Researcher: The target is a DUF4300 family protein from Agathobacter: IRRKRALRMINILKKTFSDNWKKYGFQIDSNCISLISIAIYDPDSDAMFVGHTGVLIKYSDYYLFVEKIAFEQPYQATKVNNMDELLSILSLRPEYFGEEKEAGPFVYNNGDYVGTLELQG

The starting minibinder is: VRTLRLRDPDGRVIELEGNPAEGLVALIAGDRPTPPEDMPPSTPDVPRFRTRAELRAFLDENPPQ

A model of the two together, with the target as the first chain:
Amino acid sequence: IRRKRALRMINILKKTFSDNWKKYGFQIDSNCISLISIAIYDPDSDAMFVGHTGVLIKYSDYYLFVEKIAFEQPYQATKVNNMDELLSILSLRPEYFGEEKEAGPFVYNNGDYVGTLELQG
Amino acid sequence: VRTLRLRDPDGRVIELEGNPAEGLVALIAGDRPTPPEDMPPSTPDVPRFRTRAELRAFLDENPPQ
């Protein structure tokens, strides 16, 4: 369900795969609000797709990561002190990982790569 | 933050109404209230909101610096 919402967002942006994001990027006109995208590589199609997105809000000493994990779930805001903590939280979610150790998933802050998730546990 | 504009490479612009962060979340996630019986508990570091209006109120009270 949450992938269908991320794919709908991708359609709004015209190009739904991570490669198109890297080429021309959606420009968000803000110095404190950005879009976090979790890009999943599909080796069968040799393409990336956005599996989840959320909104990162920058404060002076911390961030809020605001998201709706699935269409029928509540909105939630997670306080993180830095990008590494955000990546750690996302790495606890097995739904972003394939059945085997495949490349990715990759996390982008707007058009900027910020890290690769490694499944915890 | 007053107004957030989203501009794609083709030059199309979407301006978000109200709180820009709430508007962006709603754009990417869709807006459906969570029924009260399905609401998981909040913790101090992970507040949860059933509706866009509740999220907007929270973000308005916690503006970025």
């Amino acid at each position: 369900i949450r992938r269908k919402r991320a794919l709908r967002m991708i359609n709004i942006l015209k190009k739904t795969f991570s490669d198109n994001w890297k080429k021309y990027g959606f420009q968000i006109d803000s110095n404190c609000i950005s879009l976090i995208s979790i890009a999943i590589y599909d080796p069968d199609s040799d393409a990336m797709f956005v599996g989840h997105t959320g909104v990162l809000i920058k404060y002076s000493d911390y961030y809020l990561f605001v998201e709706k994990i699935a269409f029928e779930q509540p909105y939630q805001a997670t306080k993180v002190n830095n990008m590494d903590e955000l990546l750690s939280i996302l790495s606890l979610r097995p739904e972003y990982f394939g059945e085997e150790k495949e490349a990715g998933p990759f996390v982008y802050n707007n058009g900027d790569y910020v890290g690769t998730l490694e499944l915890q546990g | 933050v007053r107004t957030l504009r989203l501009r794609d490479p083709d030059g199309r612009v979407i301006e978000l109404e109200g709180n820009p962060a709430e508007g962006l979340v709603a754009l990417i996630a869709g807006d459906r209230p969570t029924p009260p019986e399905d609401m998981p508990p909040s913790t101090p570091d992970v507040p949860r909101f059933r509706t866009r209006a509740e999220l907007r109120a929270f973000l308005d009270e916690n503006p970025p610096q």

Where do they meet?

Modeller: The binder's first strand pairs with target Gln27 and Asp29. Its helices cover a hydrophobic patch including target Leu35, Val55, Ile57 and Val66, and a long loop follows target residues 71 to 79. These structures, like all the binding effects that follow, are computed rather than measured.

Researcher: What is the expected effect of the binder mutations Leu6Phe+Arg7Lys+Leu24Ala?

Modeller: They are expected to diminish binding sharply. Leu6 originally rests against target Phe26 and Ile28, Arg7 pairs with target Gln27, and Leu24 covers target Val55. The mutant has no reliable placement; alanine may leave a cavity, or phenylalanine may crowd the strand.

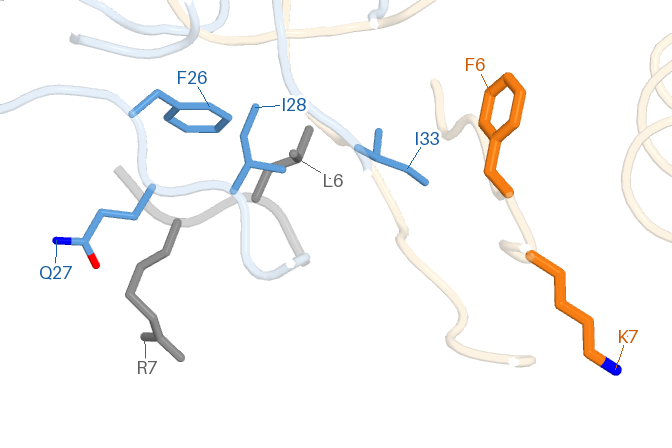
Leu6Phe and Arg7Lys near target Phe26, Gln27 and Ile28, with old side chains gray, new ones orange and target residues blue. Throughout, dashed lines are the polar contacts of just the one model drawn; the text follows the consensus of the predictions, so the two can differ.

Researcher: Is Ala26Leu+Arg32Asp+Thr34Ser likely to gain or lose affinity?

Modeller: Likely to lose it. Position 32 trades target Lys68 and Phe71 for Tyr75, Ser34 drops threonine's hydrogen bonds to target Glu72 and Gln73, and Leu26 finds no lasting partner. The binder shifts and its strand pairing breaks.

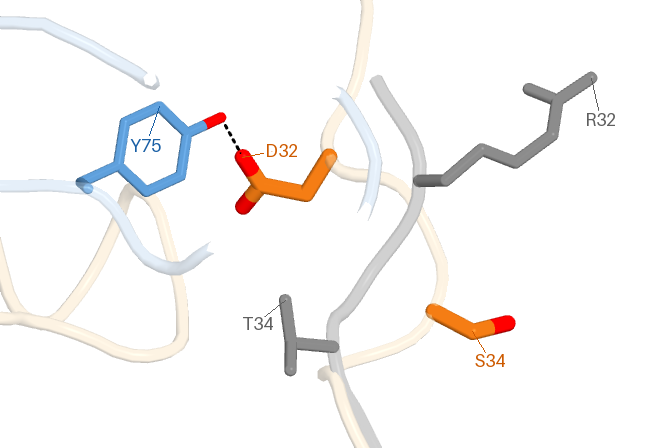
Arg32Asp and Thr34Ser, with target Tyr75.

Researcher: Does Arg12Asn+Pro40Gly+Val46Ile retain less affinity than the current lead?

Modeller: Yes, it is predicted to retain far less. Pro40 normally meets target Pro74 and Val46 meets target Gln76, while Arg12 has no steady contact. Glycine may loosen the loop, but the mutant's position is too uncertain to tell.

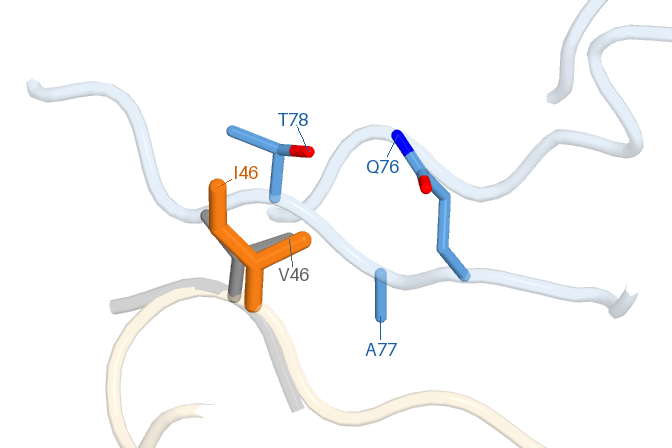
Val46Ile beside target Gln76, Ala77 and Thr78.

Researcher: Could Leu27His+Arg32Tyr+Val46Leu weaken the interaction?

Modeller: Yes, it likely weakens it greatly. In the current lead, Arg32 engages target Lys68 and Phe71, Val46 touches target Gln76, and Leu27 has no regular partner. No dependable complex emerges, leaving the cause unclear.

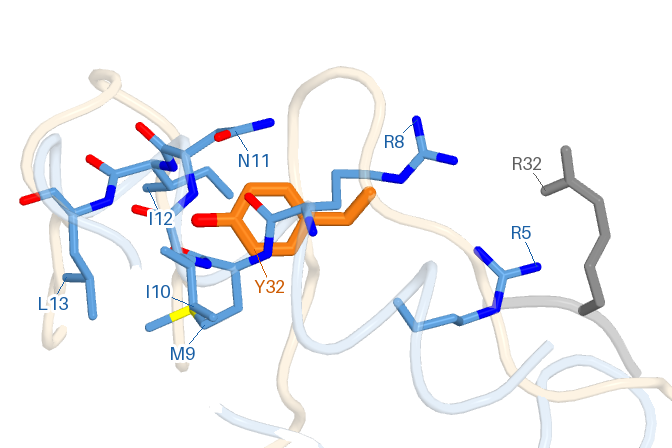
Arg32Tyr overlaid on the earlier pose, with target Arg5 and Arg8 through Leu13.

Researcher: Is Ala26Tyr+Ile28Ala+Gln65Arg an upgrade?

Modeller: No, a large predicted downgrade. Ile28 sits against target Leu35, Thr53 and Gly54, which alanine seems too short to reach. Tyr26 makes no lasting contact, Arg65 loses glutamine's hydrogen bond to target Ser60, and the binder moves, undoing its strand pairing.

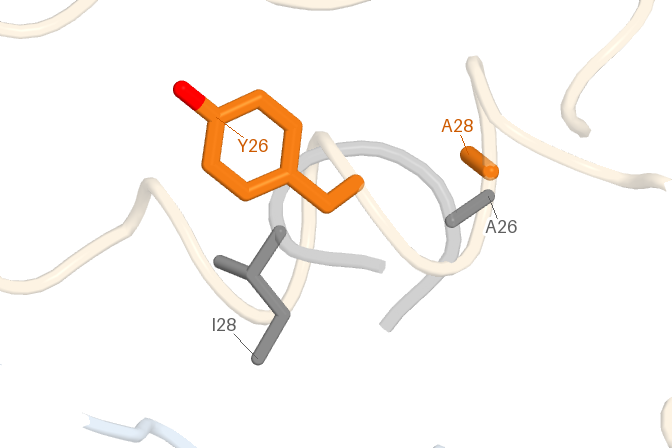
Ile28Ala and Ala26Tyr, with no target residue close enough to draw.

Researcher: Does Leu4Gly+Leu6Val+Arg52Val favour or disfavour binding?

Modeller: It strongly disfavours modelled binding. The leucines originally cover target Phe26, Ile28 and Ser30, and Arg52 lies against target Tyr75. The mutant cannot be placed confidently; smaller side chains may lose packing, and glycine may destabilise the strand.

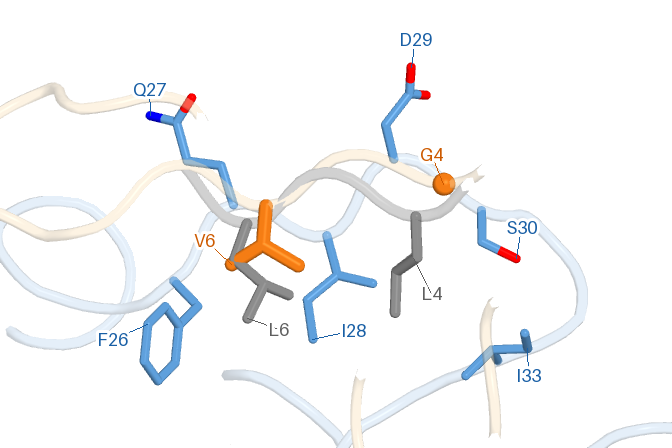
Leu6Val and Leu4Gly beside target Phe26 through Ser30.

Researcher: What should Ile14Arg+Thr34Val+Pro64Tyr do to binding?

Modeller: It is expected to enhance binding, and becomes the current lead. Near the binder's tail, Tyr64 keeps proline's contacts with target Cys32, Ile57 and Tyr59 and adds Ile33. Val34 gives up hydrogen bonds but nestles against target Gln73 and Pro74, while position 14 stays off the interface. Binder Pro9 and Leu27 also reach target Phe26, so extra nonpolar contact may outweigh the lost bonds.

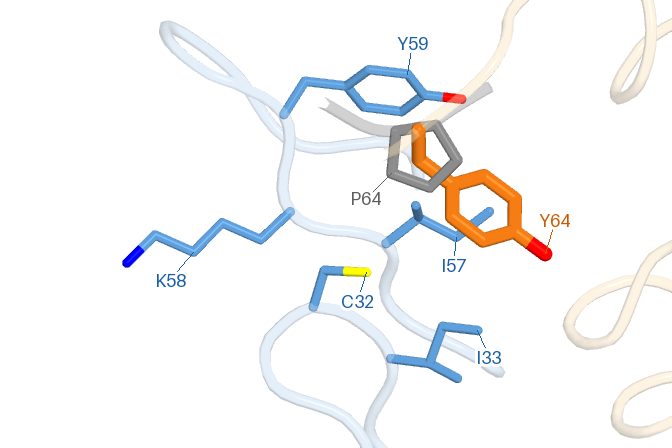
Pro64Tyr among target Cys32, Ile33, Ile57 and Tyr59.

Researcher: Would Val46Glu+Arg48Glu+Phe49Glu gain or lose affinity?

Modeller: It is likely to lose a great deal. The original loop residues lie along target Pro74, Tyr75 and Gln76, with Arg48 hydrogen-bonding to the last. Three neighbouring carboxylates are probably costly to bury there, and no clear binding mode remains.

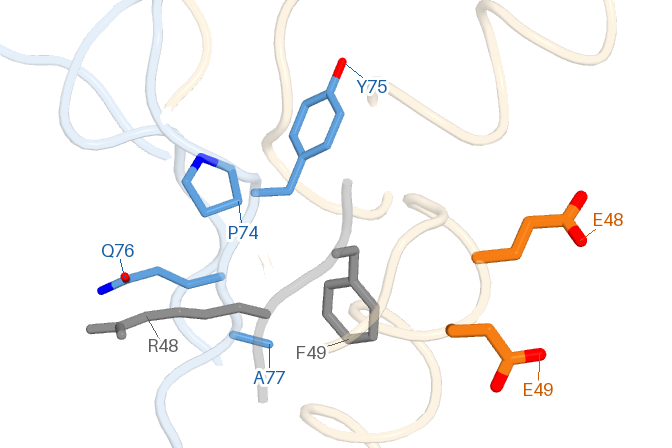
Arg48Glu and Phe49Glu along target Pro74 through Ala77.

Researcher: Does Thr3Lys+Gly23Ala+Phe58Tyr retain less affinity than the current lead?

Modeller: No, it is predicted to hold more, and all three mutations carry forward. Positions 3 and 23 remain off the interface, and Tyr58 only grazes target Leu64 and Ala77, as phenylalanine does. The contacts don't explain the gain, though alanine may steady the first helix.

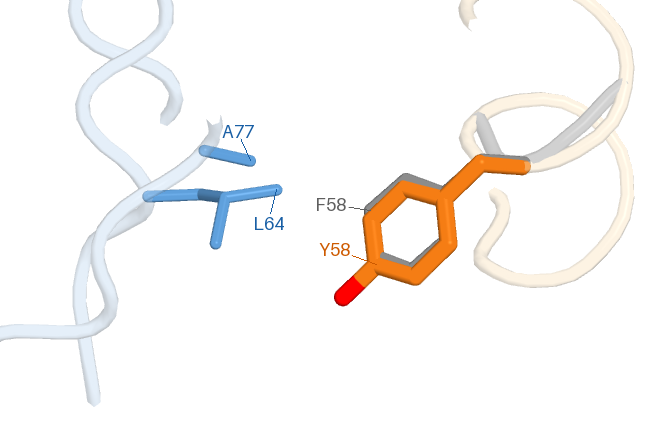
Phe58Tyr near target Leu64 and Ala77.

Researcher: Could Arg52Gln+Tyr58Phe+Tyr64Arg weaken the interaction?

Modeller: Yes, it likely weakens it severely. Besides reverting position 58, it replaces Arg52 against target Tyr75 and Tyr64 against target Ile33 and Ile57. A charge may suit those isoleucines poorly, although the mutant's placement is uncertain.

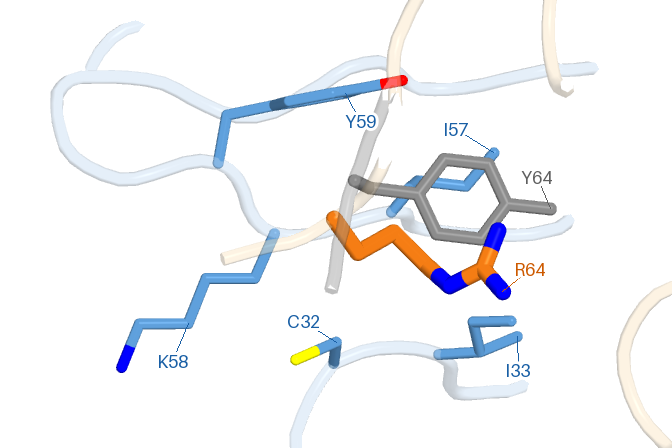
Tyr64Arg among target Cys32, Ile33, Ile57 and Tyr59.

Researcher: Is Leu4Ser+Arg5Leu+Leu55Ile an upgrade?

Modeller: No, a steep computed downgrade. Leu4 currently touches target Ile28, Ser30 and Ile33, Arg5 pairs with target Asp29, and Leu55 meets target Val66 and Tyr75. No convincing complex results; serine may be too polar, or isoleucine may fit the second helix badly.

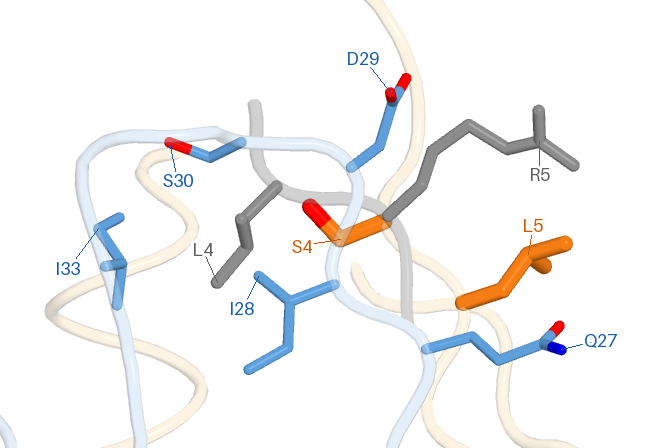
Leu4Ser and Arg5Leu beside target Ile28, Asp29 and Ser30.

Researcher: Does Ala26Val+Leu55Asn+Gln65Lys favour binding?

Modeller: It is predicted to disfavour it heavily. Ala26 and Gln65 only brush the target, whereas Leu55 sits on target Val66 and Tyr75. A polar amide on that patch is a plausible cause, though there is no trustworthy pose to check.

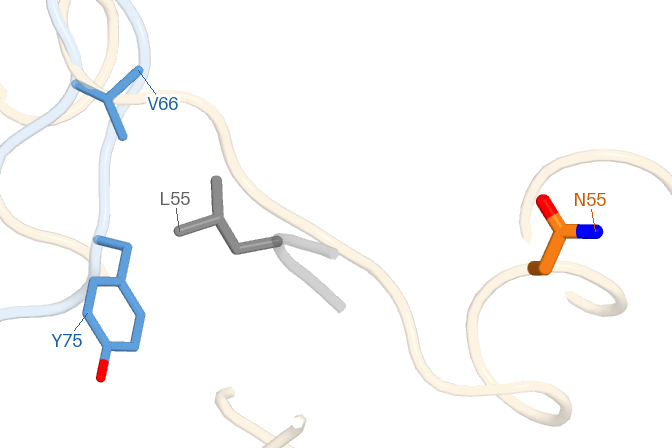
Leu55Asn near target Val66 and Tyr75.

Researcher: What effect is expected from Leu4Met+Phe49Leu+Leu59Ile?

Modeller: Binding is expected to diminish greatly. The contacts at stake include Leu4 with target Ile28, Phe49 with target Tyr75 and Gln76, and Leu59 with target Ile57. The replacements are all hydrophobic yet give no settled complex, suggesting that shape matters too.

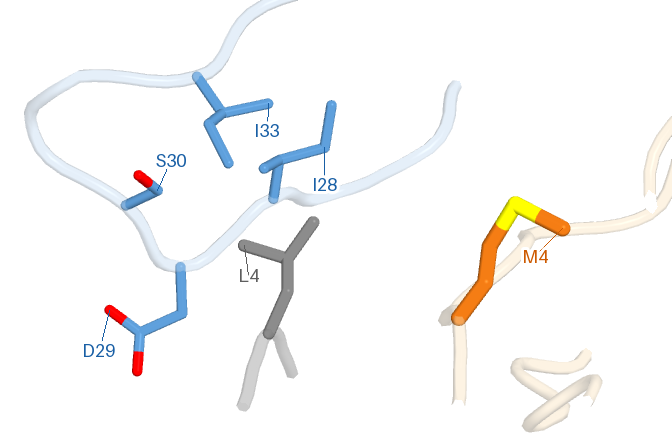
Leu4Met near target Ile28, Ser30 and Ile33.

Researcher: Is Arg7Leu+Leu27Val+Leu55Glu likely to gain affinity?

Modeller: It is likely to lose substantially. Arg7 ordinarily hydrogen-bonds to target Gln27, and Leu27 touches target Phe26. The mutant's position is unresolved, but Glu55 would bring charge to target Val66 and Tyr75, plausibly a poor substitute for leucine.

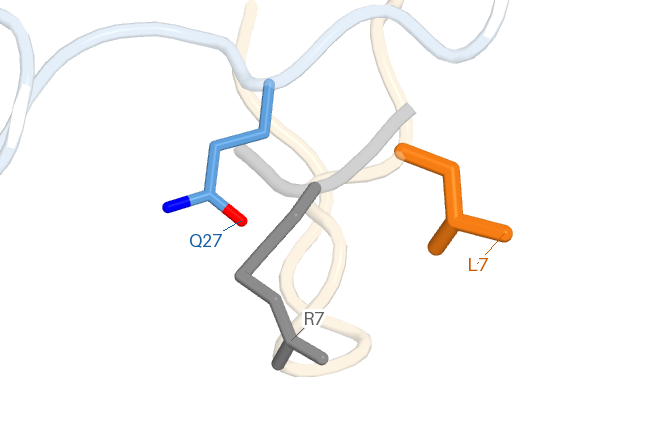
Arg7Leu beside target Gln27.

Researcher: Does Leu4Val+Arg5Lys+Glu17Ser retain less affinity?

Modeller: No, it holds more in the predictions and becomes the current lead. Val4 only skims target Ile28, Ser30 and Ile33, where leucine makes fuller contact. Lys5 keeps the backbone bond to target Asp29, position 17 stays off the interface, and Leu27 leaves target Phe26. These contacts don't account for the improvement.

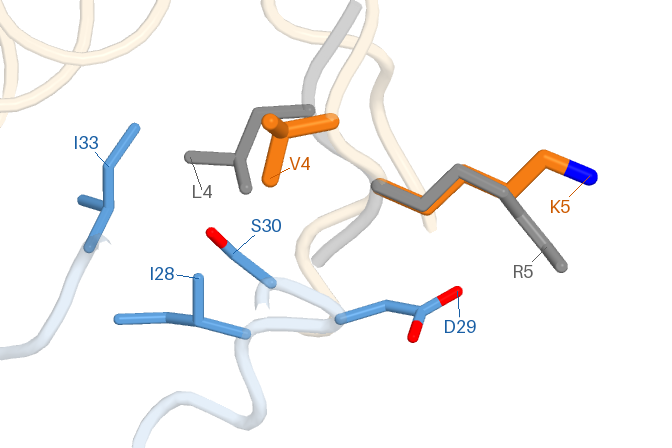
Leu4Val and Arg5Lys beside target Ile28, Asp29, Ser30 and Ile33.

Researcher: Could Ala21Arg+Ala26Met+Arg32Asn weaken the interaction?

Modeller: Yes, it likely weakens it markedly. Ala21 tucks against target Ile33 and Ile57, where arginine may be too large; neither Arg21 nor Met26 holds a contact. Asn32 adds a hydrogen bond to target Phe71, but the binder shifts and loses its bond to target Asp29.

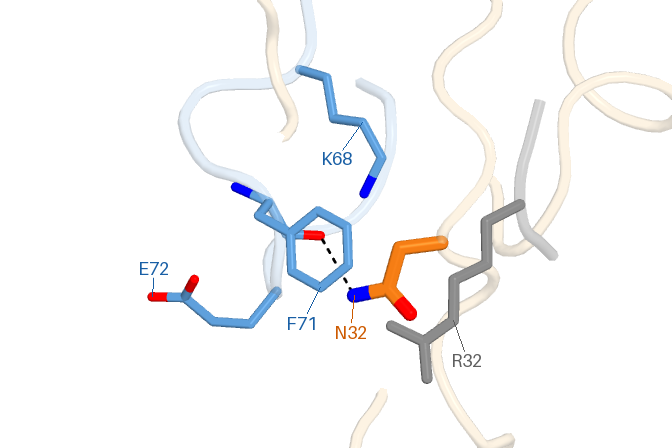
Arg32Asn beside target Lys68, Phe71 and Glu72.

Researcher: Is Arg7Thr+Pro9Met+Leu24Tyr an upgrade?

Modeller: No, a major predicted downgrade. Thr7 keeps only the backbone bond to target Gln27, and position 9 swaps target Phe26 for Tyr24. Binder residue 24 moves from target Leu35 and Val55 to target Ile28 and Ile33. Binder Ile28 also loses target Leu35, so the bulky ring may disturb the central packing.

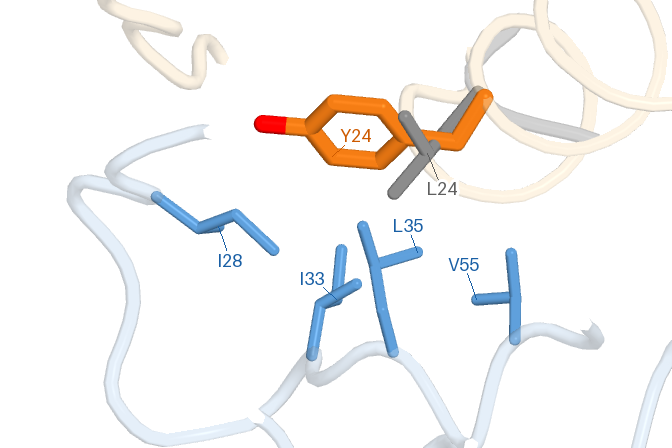
Leu24Tyr among target Ile28, Ile33, Leu35 and Val55.

Researcher: Does Pro20Met+Val25Phe+Arg52Ile favour or disfavour binding?

Modeller: It strongly disfavours computed binding. In the current lead, Pro20 grazes target Ile33, Arg52 rests on target Tyr75, and Val25 fits between target Val55, Val66 and Tyr75. Phenylalanine may overfill that space, though no reliable arrangement emerges.

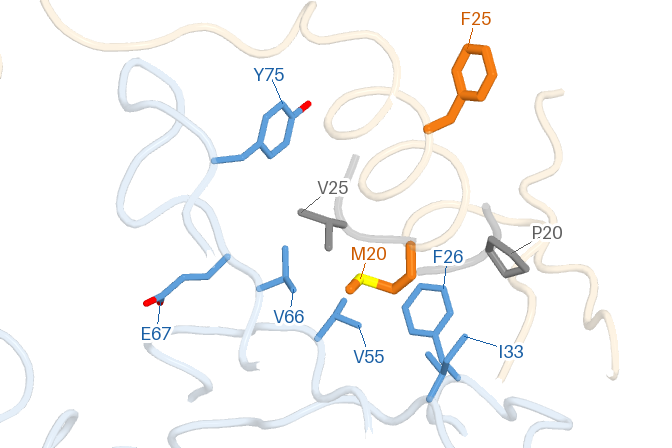
Val25Phe and Pro20Met with target Ile33, Val55, Val66 and Tyr75.

Researcher: Which design is best overall?

Modeller: The one combining Ile14Arg+Thr34Val+Pro64Tyr, Thr3Lys+Gly23Ala+Phe58Tyr and Leu4Val+Arg5Lys+Glu17Ser. It is predicted to bind far better than the start, with a confidently modelled interface: VRKVKLRDPDGRVRELSGNPAEALVALIAGDRPVPPEDMPPSTPDVPRFRTRAELRAYLDENPYQ

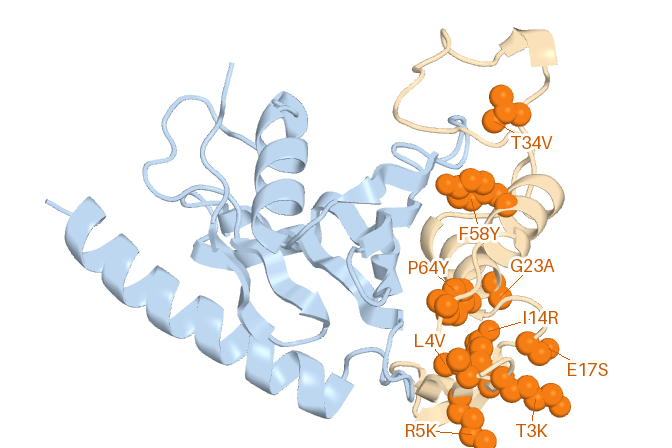
The final complex, with the target pale blue, the binder pale orange and side chains that differ from the start as orange spheres.

Researcher: What does this target want from a binder?

Modeller: The mutations come in groups, so individual preferences are inferred. The predictions favour aliphatic side chains on the first helix: Ala21, Leu24, Val25 and Ile28 over the patch around target Leu35 and Val55. They also favour Phe49 and Leu55 against target Tyr75, Val34 against target Pro74, and aromatic Tyr64 beside target Ile33 and Ile57. At the edges, binder positions 5, 7, 47 and 49 supply backbone hydrogen bonds, while Leu6 and Pro9 cover target Phe26.

They disfavour mutants that put polar or charged groups at binder positions 49, 55 or 64, add bulk at 21, 24 or 25, trim 24 or 28 to alanine, or introduce glycine into the contacting strand or loop.